The target was the glutathione-dependent formaldehyde-activating protein GFA from Pseudomonadota: MTQDYTGSCLCGAIAFELTGDIAAFFLCYCSRCRKGTGSAHAANLFAPDALIYWTRGAEHLRQYQHNNSRHCRSFCPTCASPMPQVQPDCIVIPAGCLDQVPEVPISAGICWSDRAKWVDGIAAADKTDGLPQNHSRR

The starting binder was a 118-residue nanobody (VHH): QVQLQESGGGLVQPGGSLRLSCAASGSISSILQTGWYRQVPGKERELVATIHNKGRTKFADSARGRFTISRGNAKNTVYLQMNNLKPEDTAVYYCWSYVQGRTSPFTWGQGTQVTVSS

This is the structural model for those sequences.
Amino acid sequence: MTQDYTGSCLCGAIAFELTGDIAAFFLCYCSRCRKGTGSAHAANLFAPDALIYWTRGAEHLRQYQHNNSRHCRSFCPTCASPMPQVQPDCIVIPAGCLDQVPEVPISAGICWSDRAKWVDGIAAADKTDGLPQNHSRR
Amino acid sequence: QVQLQESGGGLVQPGGSLRLSCAASGSISSILQTGWYRQVPGKERELVATIHNKGRTKFADSARGRFTISRGNAKNTVYLQMNNLKPEDTAVYYCWSYVQGRTSPFTWGQGTQVTVSS
Repeated sequence: MTQDYTGSCLCGAIAFELTGDIAAFFLCYCSRCRKGTGSAHAANLFAPDALIYWTRGAEHLRQYQHNNSRHCRSFCPTCASPMPQVQPDCIVIPAGCLDQVPEVPISAGICWSDRAKWVDGIAAADKTDGLPQNHSRR
Repeated sequence: QVQLQESGGGLVQPGGSLRLSCAASGSISSILQTGWYRQVPGKERELVATIHNKGRTKFADSARGRFTISRGNAKNTVYLQMNNLKPEDTAVYYCWSYVQGRTSPFTWGQGTQVTVSS
């Protein structure tokens, strides 16, 4: 049985379908991934046997290849949302662009030794259901 | 660095067949996916079929069962075989490729007209 996923960028200019199984779900903490997302990590799904179909705005898709490294980002140039990337042996999907929950758990946090120091504080930080509230007036 | 040239369009009667060709030149080893879109004047391009570099294929519902997509022996040409053509298949057909390592990964051909008319 194959799995079907849909996804899009924030502004909706680019949309896609993904059919197939996701083999792995990695959180990468390396400095390139942090700079690429502007955050603690890049959360990527790896699908070597999936098919992707660009249902809207394929011509708008842009990529950045960092030097001769393996680091490449695919994105919507209008809203900057990360988008799936087709590679020779795999499709790499930013987890946040999917409309459905991936049918695979997080496989690992990789490049962990390169994490930003503040990552260690995430678990202990307060969690709120919405935006943080100001102090109560006195 | 990848150029695509479509051919094989033309006028055909309903129920007829056409075979479209998409010839790629340049850095063809960088092509990861190839496919066909079609466009009726005044409408957006519509996906018709896709073939991935591992040979898997997918078709739009309107094409399923009537069209096939294949890759030539040298891998520089992709074919769309269109059978049992209907008037609603009338459009300009564009070949496209997803090319590895480009800032804009999609490349398009110039298009070939398919007209299905009595």

The site ran across the target's strands and adjoining loops, taking in Glu17 and Thr19, Pro48 to Trp54, Ala58 to Gln63, and Gln85 to Asp89. Numbering is sequential along each chain, with no antibody scheme, and all substitutions were in the binder. None of these binders was made or tested; both structures and binding effects were computed.

## Design 1: Lys58→Arg + Gln100→Phe

In CDR2, Lys58 formed a salt bridge with target Glu17 and lay against Tyr53, while Gln100 in CDR3 touched target Pro88. Swapped into the starting binder, the pair did not appreciably alter predicted binding, so the start remained the current lead. Arg58 added a hydrogen bond to target Thr19 and Phe100 reached target Gln87, apparently without net benefit.

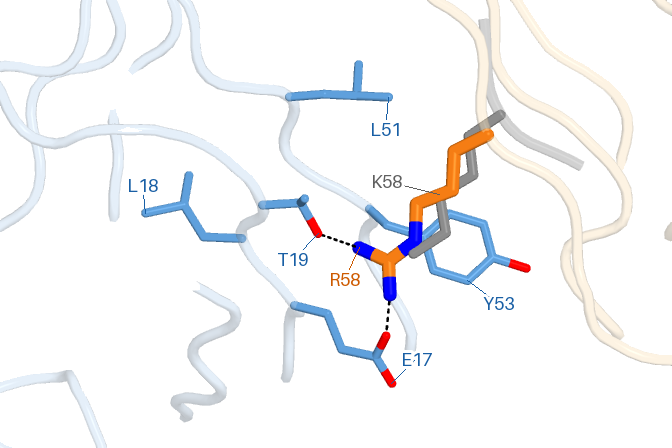
Lys58→Arg near target Glu17, Thr19 and Tyr53, with the old side chain gray, the new one orange and target residues blue. Only one of the repeated predictions is pictured each time, with dashes for its possible hydrogen bonds; the description keeps to bonds found in a majority of the models.

## Design 2: Arg56→Asn + Ser104→Asn

Arg56 in CDR2 hydrogen-bonded to the backbone of target Asp49 and touched Leu51; Ser104 in CDR3 hydrogen-bonded to target Arg62. Together, the substitutions appeared binding-neutral in the model. The asparagines still touched target Leu51 and Arg62 but lost both hydrogen bonds, suggesting that those bonds contributed little.

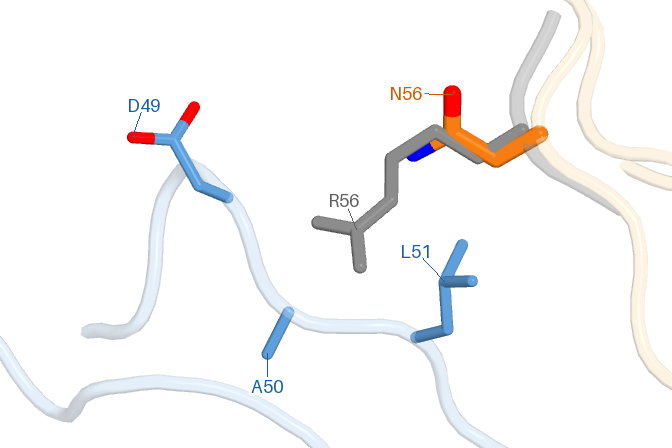
Arg56→Asn beside target Asp49, Ala50 and Leu51.

## Design 3: Leu32→Phe + Phe106→Tyr

Leu32 in CDR1 rested on target Val86, Gln87 and Pro88, and Phe106 in CDR3 on target Trp54, Ala58 and Leu61. With both substitutions in the current lead, predicted binding was greatly weakened. The binder could not be placed reliably, so crowding at 32 and a hydroxyl in a nonpolar patch at 106 were only possible explanations.

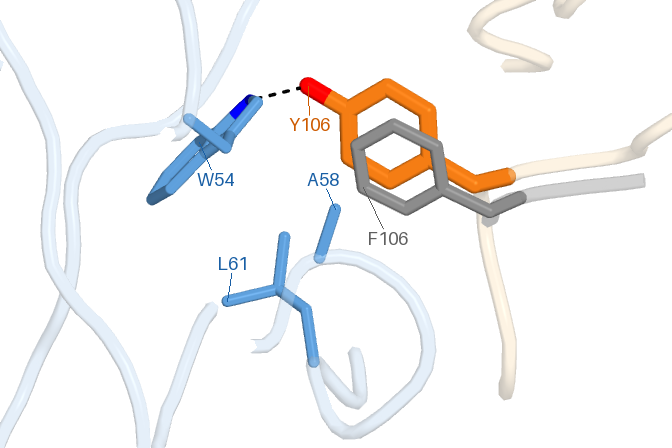
Phe106→Tyr among target Trp54, Ala58 and Leu61.

## Design 4: Tyr98→Arg + Phe106→Tyr

Tyr98 in CDR3 lay against target Val86, hydrogen-bonding to its backbone and to Gln63; Phe106 covered the target's Trp54 patch. These substitutions severely impaired modelled binding. No dependable pose emerged, perhaps because both brought polar groups against nonpolar surface.

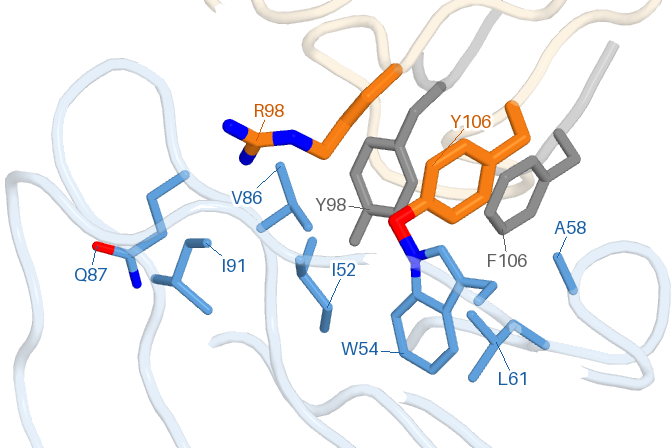
Tyr98→Arg + Phe106→Tyr near target Trp54, Leu61 and Val86.

## Design 5: Lys54→Tyr + Tyr98→Phe

Lys54 in CDR2 hydrogen-bonded to the backbone of target Pro48 and touched Asp89, while Tyr98 linked target Gln63 and Val86. In silico, the pair sharply lowered affinity. The pose became uncertain. Phenylalanine lacks tyrosine's hydrogen-bonding hydroxyl, a plausible cause, though Tyr54 could also have been responsible.

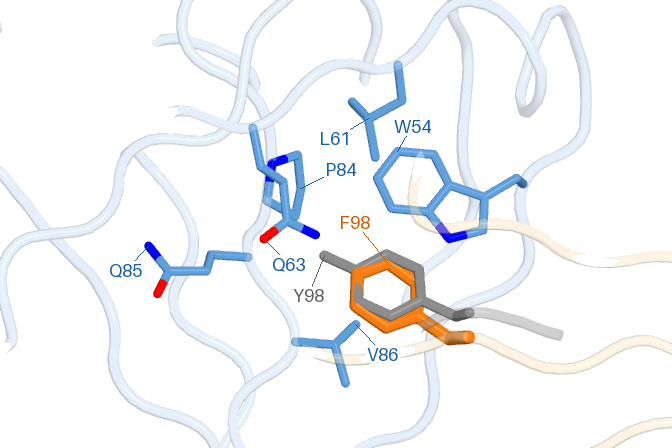
Tyr98→Phe near target Gln63 and Val86.

## Design 6: Lys58→Arg + Thr103→Arg

Lys58 contacted target Glu17 and Tyr53, and Thr103 in CDR3 paired backbone to backbone with target Gln63. Swapped into the current lead, the arginines left predicted binding about the same. Arg58 added hydrogen bonds to target Thr19 and Tyr53. Arg103 kept the backbone bond, which presumably needed no particular side chain.

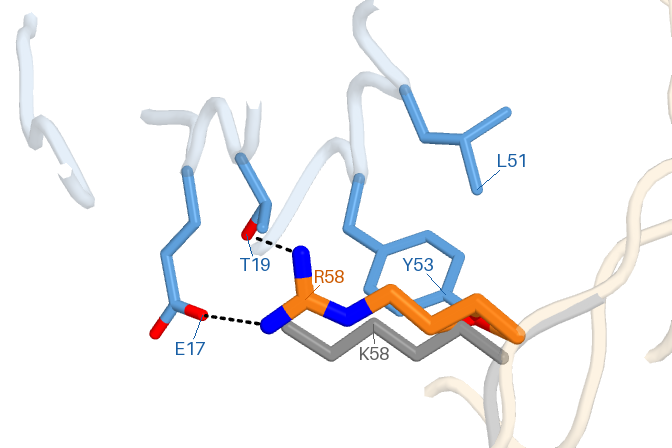
Lys58→Arg beside target Glu17, Thr19 and Tyr53.

## Design 7: Asn53→Thr + Gln100→Phe

Asn53 in CDR2 only grazed target Pro88, against which Gln100 rested. Taken together, the substitutions appeared neutral for computed binding. Thr53 made no lasting contact, while Phe100 spread across target Cys72, Gln85, Gln87 and Pro88. The contacts did not explain why this brought no gain.

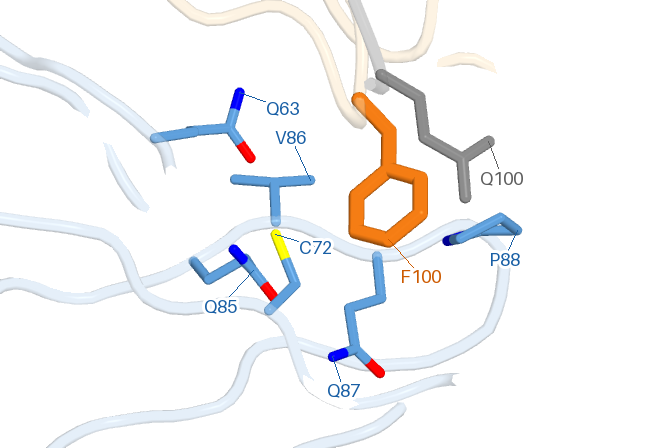
Gln100→Phe near target Cys72, Gln85, Gln87 and Pro88.

## Design 8: Tyr98→Leu + Phe106→Lys

Tyr98 engaged target Gln63 and Val86, and Phe106 target Trp54, Ala58 and Leu61. When both rings were replaced, predicted binding was much weaker. No trustworthy pose remained; losing the tyrosine's hydrogen bonds and bringing a charge to a hydrophobic patch were both plausible costs.

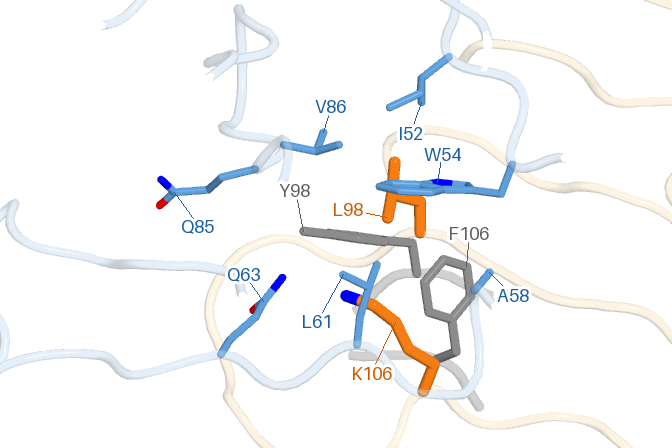
Tyr98→Leu + Phe106→Lys among target Trp54, Leu61, Gln63 and Val86.

## Design 9: Tyr98→Lys + Ser104→Tyr

Tyr98 hydrogen-bonded to target Gln63 and Val86, and Ser104 to target Arg62. Introduced into this binder, the pair badly impaired modelled binding. New contacts could not be assigned, but the earlier tolerance of Asn104 made the loss of Tyr98 the likelier cause.

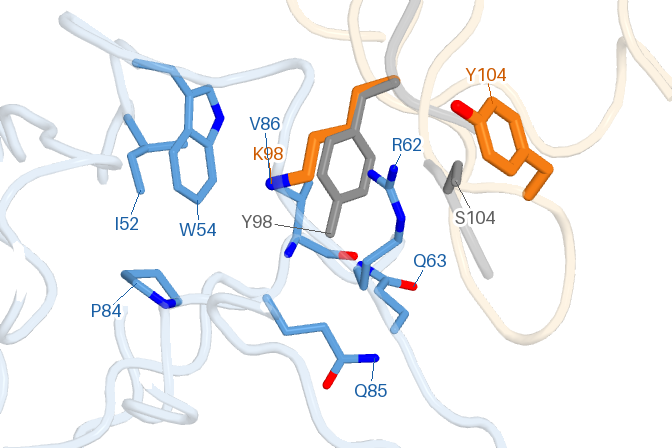
Tyr98→Lys + Ser104→Tyr, laid onto the earlier design's pose, near target Arg62, Gln63 and Val86.

## Design 10: Arg102→Asp + Pro105→Met

In CDR3, Arg102 brushed target Gln63, while Pro105 sat against target Leu61, Arg62 and Gln63. Computed affinity fell steeply with these substitutions. The model found no convincing pose. Proline may have held the loop in shape, although the charge reversal at 102 could not be excluded as the cause.

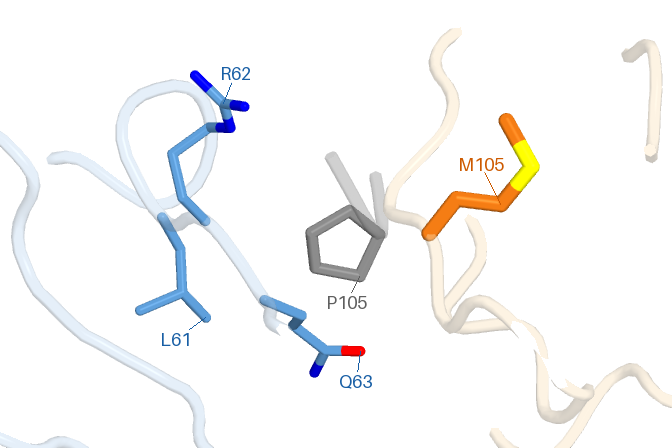
Pro105→Met beside target Leu61, Arg62 and Gln63.

## Design 11: Thr57→Leu + Tyr98→His

Thr57 in CDR2 scarcely reached target Leu51, whereas Tyr98 bridged target Gln63 and Val86. Swapped into the current lead, the pair strongly impaired predicted binding. The binder's placement was unresolved, possibly because histidine was too short to reproduce tyrosine's hydrogen bonds.

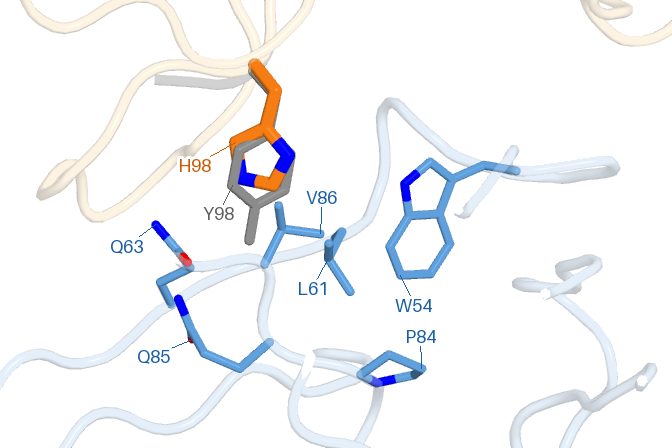
Tyr98→His near target Gln63 and Val86.

## Design 12: Arg56→Gly + Gln100→Phe

Arg56 contacted target Leu51 and the Asp49 backbone, and Gln100 touched target Pro88. Together, the substitutions appeared to favor binding in the model, and this design became the current lead. Gly56 kept only a marginal contact with target Leu51, Phe100 lay on target Gln87 and Pro88, and binder Gln33 gained a hydrogen bond to target Trp54. Since Phe100 had brought no gain in designs 1 and 7, glycine's flexibility or the combination may have mattered.

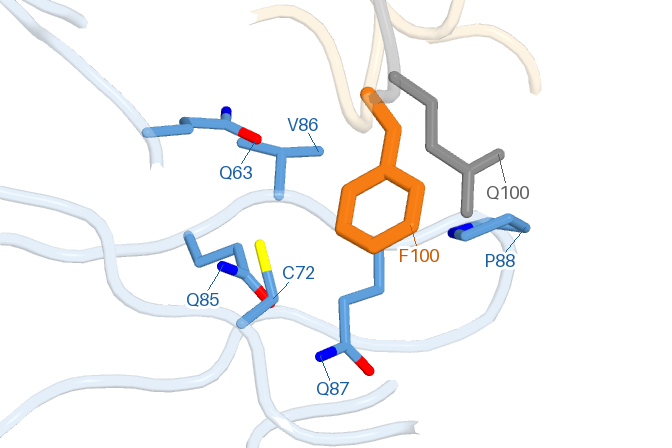
Gln100→Phe beside target Gln87 and Pro88.

## Design 13: Leu32→Thr + Lys58→Arg

Leu32 rested on target Val86, Gln87 and Pro88; Lys58 now hydrogen-bonded to target Thr19 and touched Tyr53. When both substitutions were introduced, predicted binding improved, making this the current lead. Thr32 kept leucine's contacts and added a hydrogen bond to the target's Val86 backbone, while Arg58 restored the salt bridge to target Glu17. Elsewhere, binder Lys54 gained a salt bridge to target Asp49, and binder Tyr37 lost its bond to the target's Trp54 backbone. The added polar contacts probably helped, but neither substitution was tried alone.

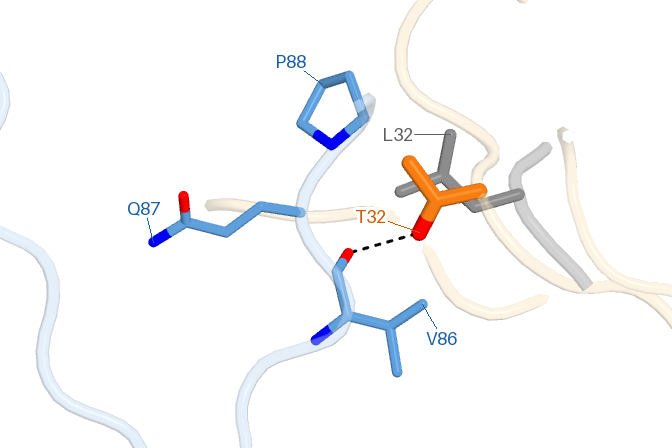
Leu32→Thr against target Val86, Gln87 and Pro88.

## Design 14: Thr50→Ile + Phe100→Leu

Thr50 in CDR2 skimmed target Ile52 and Tyr53, and Phe100 covered target Cys72, Gln85, Gln87 and Pro88. In this binder, the pair impaired modelled binding. Ile50 settled against target Tyr53, but Leu100 lost target Cys72 and Gln85, suggesting that the ring filled this surface better.

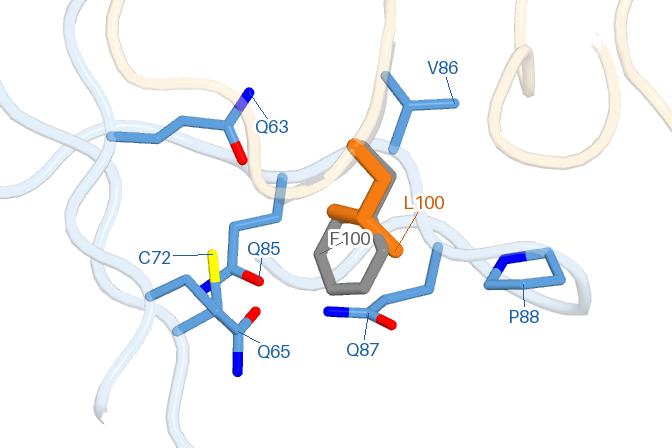
Phe100→Leu near target Cys72, Gln85, Gln87 and Pro88.

## Design 15: Thr103→Ile + Ser104→Gln

Thr103 shared a backbone hydrogen bond with target Gln63, and Ser104 bonded to target Arg62. In silico, the substitutions left affinity essentially unchanged. Ile103 kept the backbone bond, and Gln104 touched target Arg62 without hydrogen bonding, so neither original side chain seemed essential.

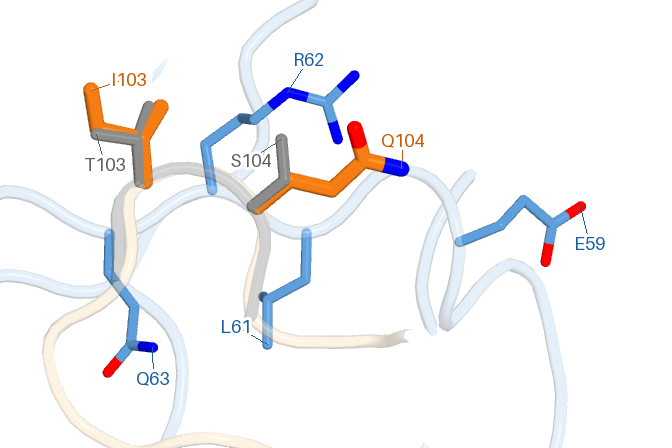
Thr103→Ile + Ser104→Gln beside target Arg62 and Gln63.

## Design 16: Arg58→Thr + Thr103→Leu

Arg58 engaged target Glu17, Thr19 and Tyr53, while Thr103 paired with the target's Gln63 backbone. Swapped into the current lead, the substitutions weakened predicted binding. Leu103 preserved that pairing and reached target Arg62, but Thr58 touched only target Leu51. Losing arginine's reach and charge was the likelier cause.

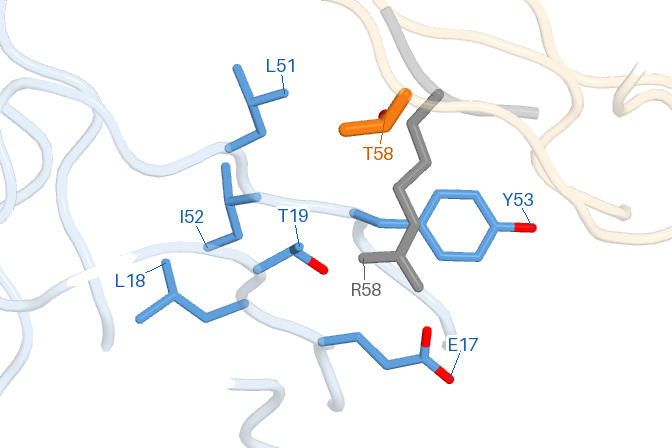
Arg58→Thr near target Glu17, Thr19, Leu51 and Tyr53.

## Design 17: Phe100→Leu + Phe106→Ala

Phe100 lay across target Cys72, Gln85, Gln87 and Pro88, and Phe106 across target Trp54, Ala58 and Leu61. Together, the substitutions appeared to disfavor binding in the model. Leu100 retained only target Pro88, and Ala106 touched only target Glu59. Binder Trp96 picked up target Trp54 and Ala58, apparently without making up for the lost rings.

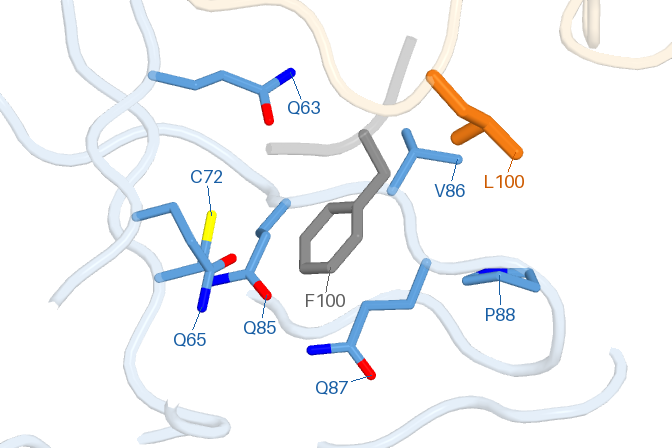
Phe100→Leu beside target Cys72, Gln87 and Pro88.

## The resulting binder

Design 13 was the best overall, carrying Leu32→Thr + Arg56→Gly + Lys58→Arg + Gln100→Phe. Its predicted binding was far better than the start's, with moderate confidence in the modelled interface.

Its sequence was: QVQLQESGGGLVQPGGSLRLSCAASGSISSITQTGWYRQVPGKERELVATIHNKGGTRFADSARGRFTISRGNAKNTVYLQMNNLKPEDTAVYYCWSYVFGRTSPFTWGQGTQVTVSS

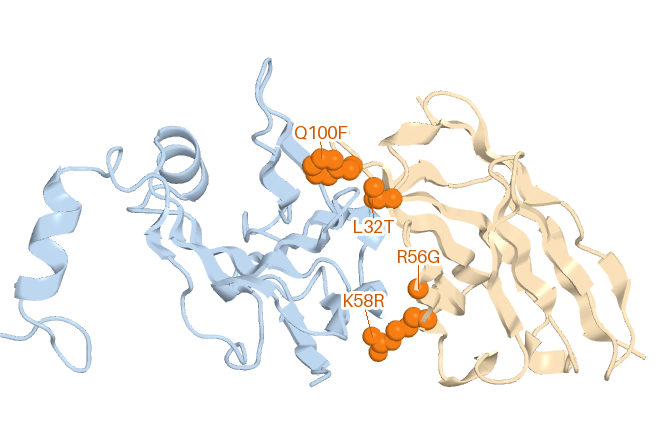
The whole final complex, with the target pale blue, the binder pale orange and side chains that differ from the start as orange spheres.

## What the predictions favored

CDR3 appeared to carry much of the interface. The predictions favored tyrosine at 98 against target Val86, proline at 105 along target Leu61 to Gln63, and phenylalanine at 106 on the hydrophobic patch around target Trp54. They also favored an aromatic ring at 100 reaching target Cys72 and Pro88. Outside CDR3, the preferred combination had a small hydrogen-bond donor at 32 facing the target's Val86 backbone, glycine at 56, and a long, positive side chain at 58 for target Glu17 and Thr19. Position 103 bonded through its backbone and accepted varied side chains, while 104 tolerated asparagine and glutamine.

The predictions argued most consistently against replacing Tyr98, even with another aromatic residue. They also disfavored a polar, charged or small residue at 106, leucine at 100, threonine at 58 and, on thinner evidence, disturbing Pro105. Because every substitution came paired with another, each of these single-position preferences remained an inference.